# Shaping a minibinder against a bacterial EVE domain

A tryptophan on a beta strand, with an arginine nearby, marks this site on a bacterial EVE domain-containing protein. Facing it is a helical minibinder of 94 residues. All structures and outcomes here are computed by structure prediction, not measured.

Target sequence: MPLIYYWRSDNYYRDLDEGASYHLNQRNSTLHELELGDSLWAFTRRSDGTYVLAAELIVKTKTFNPPSFEYGPYRIWGDLEKSRYFRLEGQKSIEPIIRSLSLKPTARYLGQAFQGNAAVRRIDSEAHLILAEAARNLTLEPRAHLLPE

Starting binder: LELDFDFKGSENVQQDQNRFNEDAEVKKAFLDYLDKLEKEGKLKKGSKRRKKRAKKIARKLAKLKAKGKLTEKQQQEYYRLASSFLSIAMAFLN

Here is the predicted structure of the unmutated complex.
């Protein structure tokens, strides 16, 4: 069962700068409802305020962090070959698509609907196909490909 | 060189993650492996920067461990650094 995740841009750029590590941590156990091979779709907010797709992580493994870890006890690892990081510049807003999904976020600012324990949410297979179509022609982030081929 | 933490073939990835995070000899073996790859000309472009970052993180982890008892703030810094080191290692070993 795929998930959608609001990846705050400061956290996204930190991860990219650290090597595009293809993992996420969460306090919410919803992260571990992913099955191997499922997609986690991440979107972020560009500096101009536009919401855009940041990544699709294809789940390879699920692990636990130490219970007191401030970023949460739940971790997933993405498949380096199948997962994608997207270049943020040049994307059209993904916000109309995300607001049209069955979860129907109602907050004035889209990111507000995805904060704290609500940062990660379930989506259905139809929503996954819509996001996959939106991502079909996106430019991949070149920095994400500096690590092992 | 065979490393103790092969995430690709591991049947217990959680145990390997824990060993990698908690065992300084595992971290050292990984860094030695990267040094060997670099000497053999097998380290990919851009990966040298990742190796330097991993070495810096390993030194910071050693300094924290040498303090003995950590405050809560220092313990969270340790967890953050260990997670960053593991993330770099996973990018090379996956």
């Amino acid at each position: 069962m795929p998930l959608i995740y609001y990846w705050r841009s400061d956290n996204y750029y930190r991860d990219l700068d650290e090597g595009a590590s293809y993992h996420l941590n969460q306090r919410n156990s919803t992260l571990h409802e992913l099955e191997l091979g499922d997609s986690l779709w991440a979107f972020t907010r560009r500096s101009d305020g536009t919401y855009v797709l940041a990544a699709e992580l294809i789940v390879k493994t699920k692990t636990f962090n130490p219970p007191s870890f401030e970023y949460g006890p739940y971790r997933i690892w993405g498949d380096l070959e199948k997962s994608r990081y997207f270049r943020l510049e040049g994307q059209k807003s993904i916000e109309p698509i995300i607001r049209s999904l069955s979860l129907k976020p109602t907050a004035r600012y889209l990111g507000q609907a995805f904060q704290g324990n609500a940062a990660v949410r379930r989506i259905d297979s139809e929503a996954h196909l819509i996001l996959a179509e939106a991502a079909r022609n996106l430019t991949l982030e070149p920095r994400a490909h500096l690590l092992p081929e | 060189l065979e490393l103790d933490f092969d995430f690709k073939g591991s049947e217990n990835v959680q145990q390997d993650q824990n060993r990698f995070n908690e065992d300084a000899e595992v971290k050292k073996a990984f860094l030695d492996y990267l040094d060997k790859l670099e000497k053999e000309g097998k380290l990919k472009k851009g990966s040298k920067r990742r190796k330097k970052r991993a070495k810096k993180i390993a030194r910071k982890l050693a300094k924290l461990k040498a303090k003995g008892k950590l405050t809560e703030k220092q313990q969270q810094e340790y967890y953050r650094l260990a997670s960053s080191f593991l993330s770099i290692a996973m990018a090379f070993l996956n």

That tryptophan is the target's W77, initially met by Q17 from binder helix 1 and by L86 and M90 from helix 4. Binder helix 3 lies toward the target's C-terminal end. Each mutant is built on and compared with the baseline, the best design so far.

## N18->D/K27->H/K48->E

What happens when N18->D/K27->H/K48->E makes helices 1, 2 and 3 less positive overall? Predicted binding is greatly improved, and this mutant becomes the baseline.

None of the original residues holds a lasting contact with the target. Now D18 grazes target F64, H27 stays clear, and E48 rests against target E149, hydrogen-bonding through its own backbone. The binder repositions, and its Q17 gains a hydrogen bond to target R75. Better seating may explain the gain, but no single change can be credited.

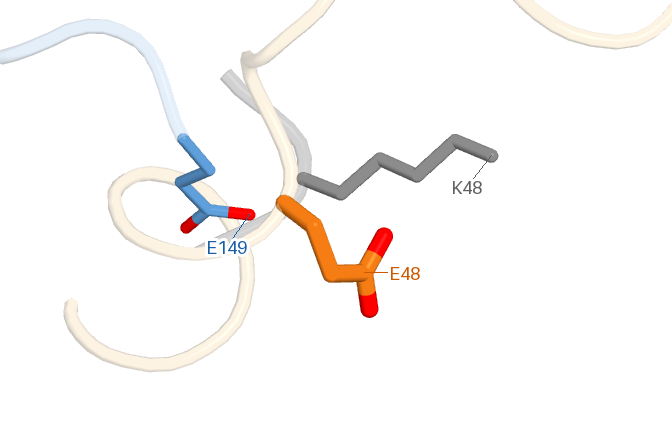
K48->E beside target E149, with the old binder overlaid on the new pose, the old side chain gray, the new one orange and the target's residues blue. Only one of the repeated predictions is pictured each time, with dashes for its possible hydrogen bonds; the description keeps to bonds found in a majority of the models.

## K8->N

Does K8->N matter, in the loop before helix 1? It is predicted to weaken binding, so K8 stays. Neither side chain keeps hold of the target. Binder R53 loses its hydrogen bond to the backbone of target E18, which suggests an indirect effect.

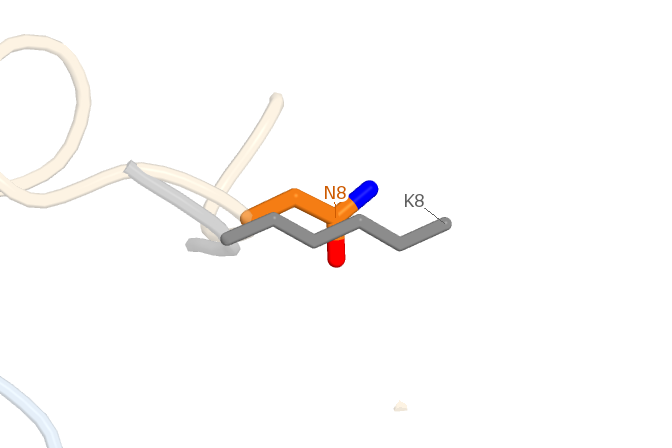
K8->N, with no target residue near enough to draw.

## Q17->V

Can Q17->V put a small hydrophobic group in place of an amide on helix 1? The mutant is expected to be a much weaker binder and is dropped.

Glutamine hydrogen-bonds to the target's T63, N65, R75 and W77 and to the backbone of F64. Valine only leans on T63, and the binder moves, pulling its V13 off target T61 and T63. This polar patch probably needs glutamine's reach and its ability to both donate and accept hydrogen bonds.

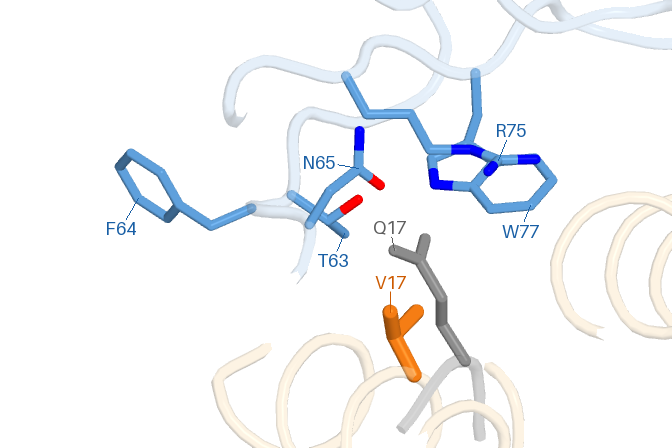
Q17->V among target T63, F64, N65, R75 and W77.

## L1->M

What about L1->M, at the binder's N terminus? It is computed to be unfavorable, and L1 remains. Neither residue engages the target. Hydrogen bonds from binder Q17 to target R75 and from binder R53 to target E18 disappear, but the contacts do not reveal why.

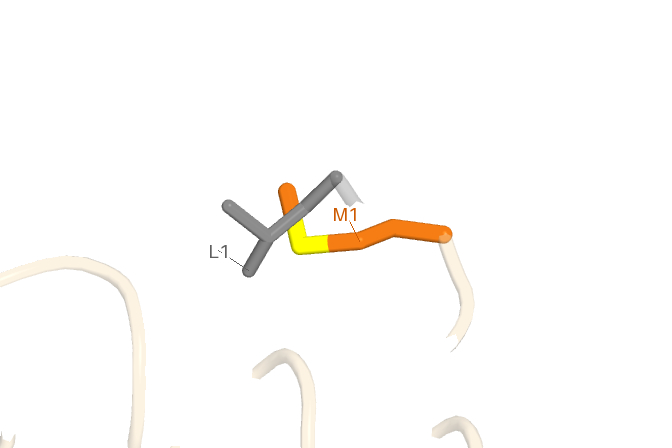
L1->M, with the old binder overlaid on the new pose and no target residue in range.

## R49->H/E72->V/N94->D

How does R49->H/E72->V/N94->D fare, altering helix 3, helix 4 and the C terminus? It is predicted to impair binding severely, and the baseline stands.

Binder R49 bonds through its backbone to target E149, whereas H49 lies against target L146. Position 72 stays off the interface, and D94 only brushes target L80, where N94 rested. Binder Q76 also loses target S68 and F69. Removing positive charge near an acidic tail may hurt, though the changes cannot be separated.

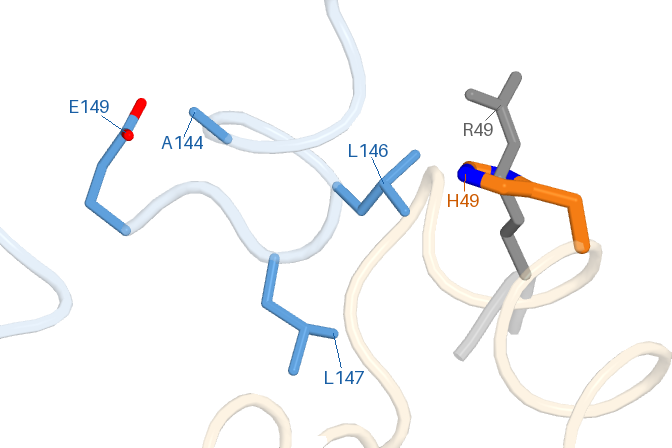
R49->H near target A144, L146, L147 and E149.

## S87->N

Is there room for S87->N on helix 4? Predicted binding is reduced, so serine stays.

Serine hydrogen-bonds to the backbone of target S21. Asparagine instead meets target A20 and bonds to R75, while the binder shifts and its Q17 loses R75. The larger side chain may gain its contact at Q17's expense.

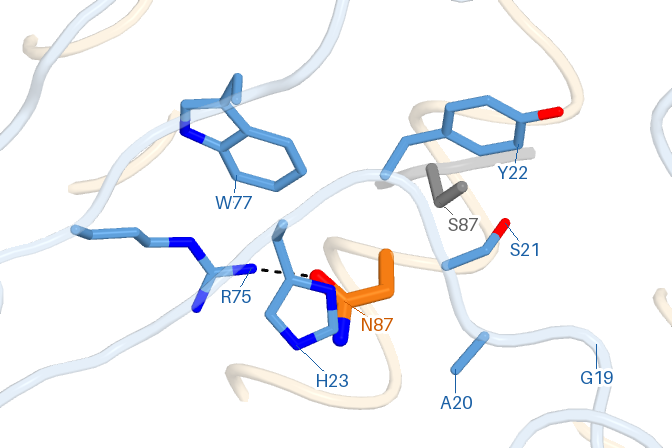
S87->N beside target G19 to H23, R75 and W77.

## D35->E/G46->L/L61->M

What follows from D35->E/G46->L/L61->M, in helix 2, the next loop and helix 3? The mutant is expected to be a weaker binder and is set aside.

Binder positions 35 and 61 do not engage the target either way. G46 shares a backbone hydrogen bond with target E149, which L46 scarcely reaches. Glycine may permit a loop shape that leucine resists, although this change is not tested alone.

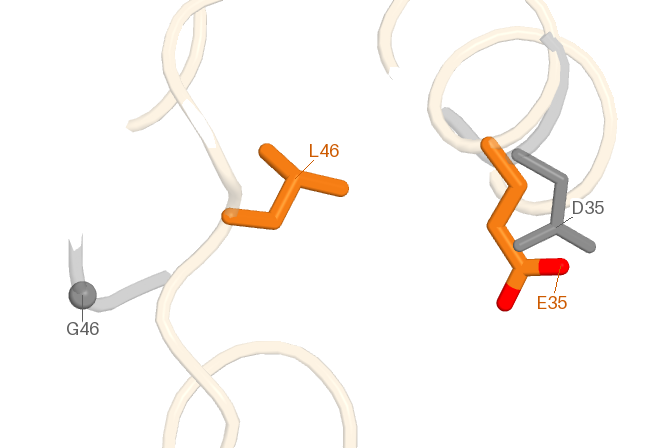
G46->L and D35->E, with the old binder overlaid on the new pose and no target residue close enough to show.

## Q14->F/G46->D/M90->L

Does Q14->F/G46->D/M90->L suit helix 1, the loop and helix 4? It is computed to be strongly unfavorable and is not kept.

The mutant cannot be placed reliably, so its contacts are unknown. In the baseline, binder Q14 and G46 bond to the backbones of target F64 and E149 respectively, and M90 covers target W77. Phenylalanine lacks the amide, aspartate adds charge near a glutamate, and leucine is branched where methionine is flexible. Any of these could contribute.

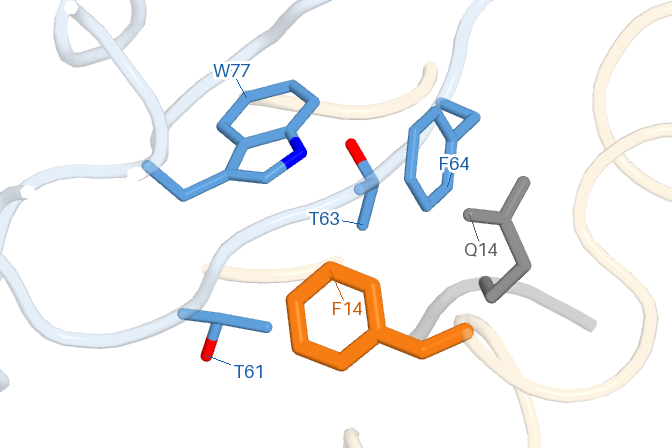
Q14->F near target T61, T63, F64 and W77, with the mutant overlaid on the baseline's pose.

## E48->Q/R50->L/S87->D

What does E48->Q/R50->L/S87->D do to helices 3 and 4? It is predicted to weaken binding greatly, leaving the baseline in place.

Binder Q48 loses target E149. L50 still touches target H145 but lacks arginine's hydrogen bonds to the H145 and L146 backbone. D87 gains a salt bridge with target R75 and a hydrogen bond to H23, yet the binder moves and its Q17 loses R75, as it does with N87. A new salt bridge need not make up for lost contacts.

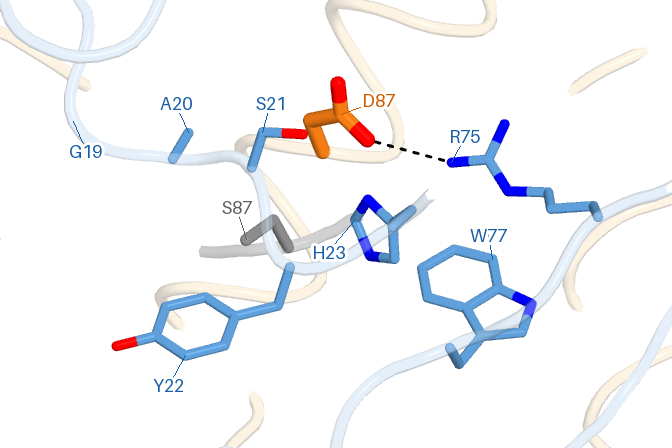
S87->D among target G19 to H23, R75 and W77.

## E77->K

How does E77->K, a charge reversal on binder helix 4, turn out? It is predicted to strengthen binding and joins the baseline.

Neither residue makes a persistent target contact, and binder N94 even lets go of target L80, so contacts do not explain the gain. Lysine might complement target acids such as E18 and E70 from a distance.

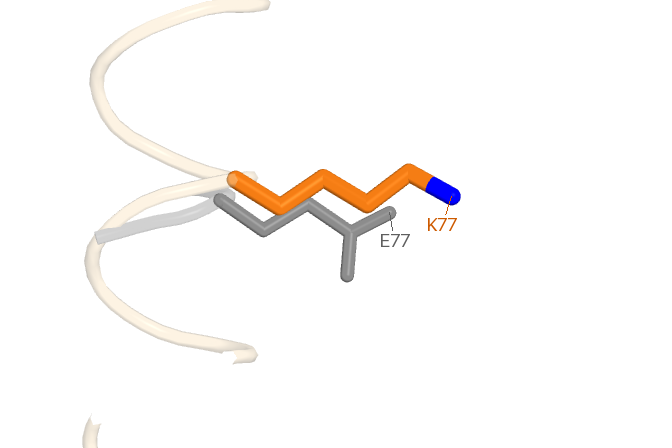
E77->K, with no target residue near enough to draw.

## K8->N/Q15->F/Q76->N

Is K8->N/Q15->F/Q76->N tolerated across the first loop and helices 1 and 4? Predicted binding is sharply reduced, and the baseline is retained.

No dependable placement emerges. In the baseline, binder K8 and Q15 are free of the target, while Q76 bonds to the backbone of target S68 and E70 and lies against F69 and E70. Shortening it may matter, but K8->N is already computed to be unfavorable alone.

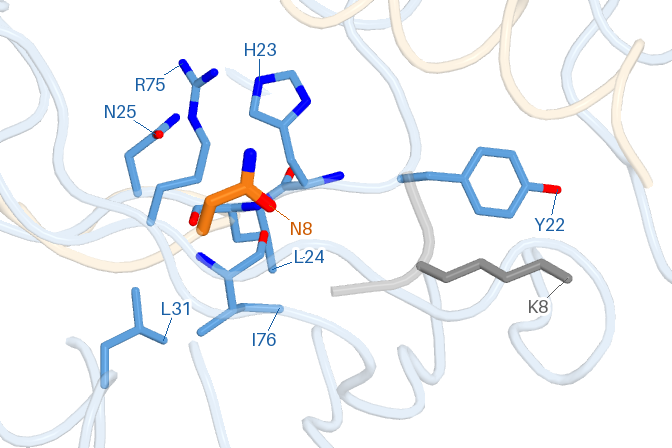
K8->N near target Y22 to N25, L31, R75 and I76, with the mutant overlaid on the baseline's pose.

## K8->N/K55->R/Q76->N

And K8->N/K55->R/Q76->N, which includes a swap on helix 3? It too is expected to be a far weaker binder and is discarded.

Binder N8 skims target K60, and position 55 stays out of contact. N76 still touches target E70 but loses the backbone hydrogen bonds. The binder shifts, breaking the salt bridge from its R80 to target E70. Asparagine may be too short here, though N8 again clouds the comparison.

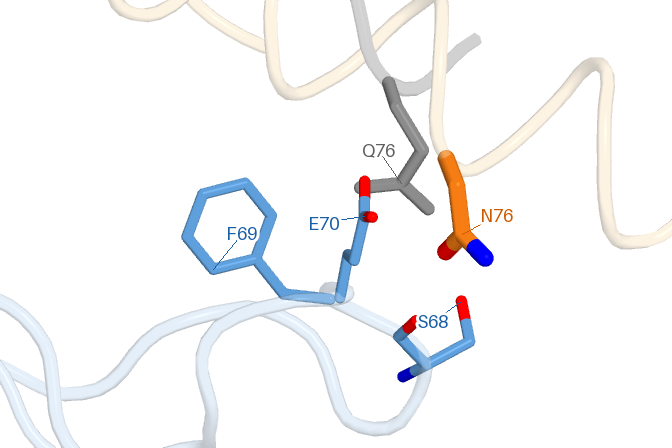
Q76->N beside target S68, F69 and E70.

## D35->E

What does D35->E do by itself on helix 2? Predicted binding is essentially unchanged, and D35 is kept. Both acids stay clear of the target. This hints that the earlier loss with D35->E/G46->L/L61->M comes from the other changes, although the baseline has since acquired K77.

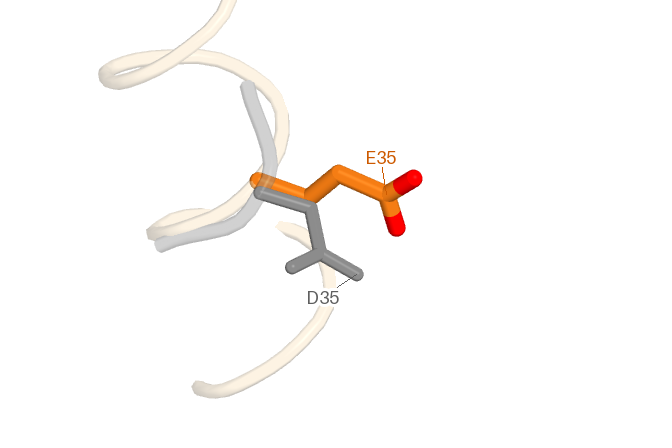
D35->E, with no target residue in range.

## Q14->R/R80->Q/S83->H

Can helices 1 and 4 accommodate Q14->R/R80->Q/S83->H? The combination is predicted to impair binding heavily and is not adopted.

Its position on the target is too uncertain to read. In the baseline, binder Q14 bonds to the target's F64 backbone and S83 to target R75. Binder R80 forms salt bridges with target E18 and E70, despite the like charge of target R14 nearby. Glutamine cannot make those bridges, and histidine may crowd serine's place, but neither is isolated.

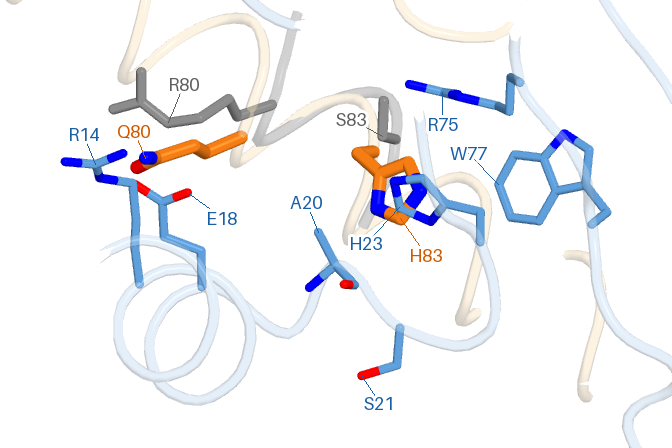
R80->Q and S83->H near target R14, E18, A20, S21, H23, R75 and W77, with the mutant overlaid on the baseline's pose.

## Q17->Y/S84->G/M90->V

What comes of Q17->Y/S84->G/M90->V, also on helices 1 and 4? It is computed to be highly unfavorable, so the baseline holds.

Binder Y17 touches much of glutamine's patch and bonds to target N65 and R75, but loses the hydrogen bonds to T63, F64 and W77. G84 gives up serine's bonds to the backbone of target E18 and A20, and V90 leaves target W77 for L80. The ring's broad contact apparently cannot offset the combined losses.

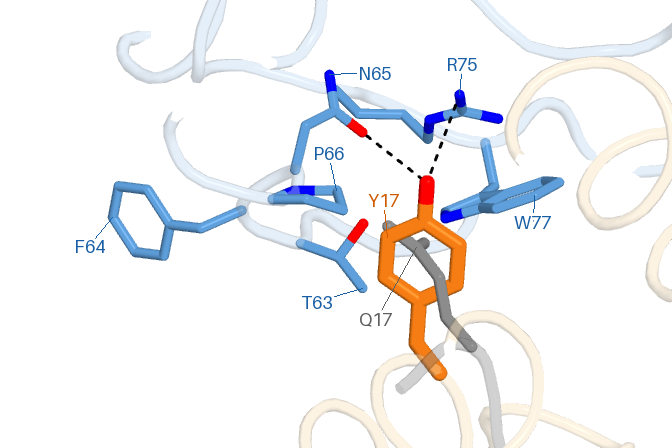
Q17->Y among target T63, F64, N65, P66, R75 and W77.

## The resulting design

The best design carries N18->D/K27->H/K48->E/E77->K. It has a confidently modelled interface and is expected to be a much stronger binder than the start.

Final binder: LELDFDFKGSENVQQDQDRFNEDAEVHKAFLDYLDKLEKEGKLKKGSERRKKRAKKIARKLAKLKAKGKLTEKQQQKYYRLASSFLSIAMAFLN

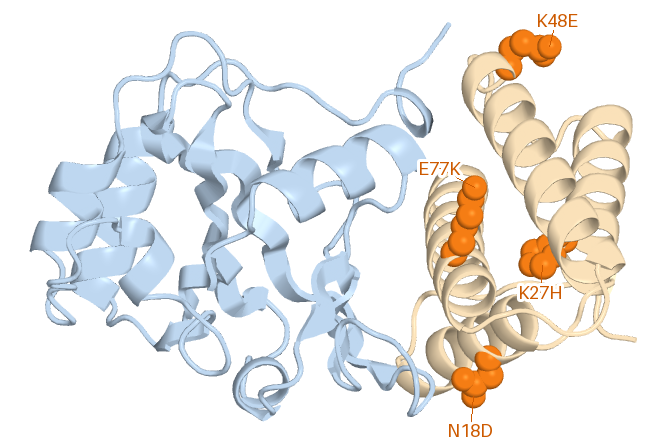
The final complex, with the target pale blue, the binder pale orange and side chains that differ from the start as orange spheres.

## What this target wants from a binder

The predictions most directly favor a long amide at binder position 17, bonding across target T63 to N65 and W77, and a small serine at 87 rather than a larger group engaging target R75.

Evidence from modelled contacts and combined changes is less certain. It favors glutamines at binder positions 14 and 76 to reach the target's backbone, R80 between target E18 and E70, small hydroxyls at 83 and 84, and hydrophobic L86 and M90 against target W77. Toward the target's C terminus, it favors keeping binder G46, R49 and R50.

The predictions argue against trading established hydrogen bonds for hydrophobic contact or shortening side chains that reach the target's backbone. They also discourage treating residues outside the interface as free to vary, since they prefer L1, K8 and K77 on the binder even though none holds onto the target.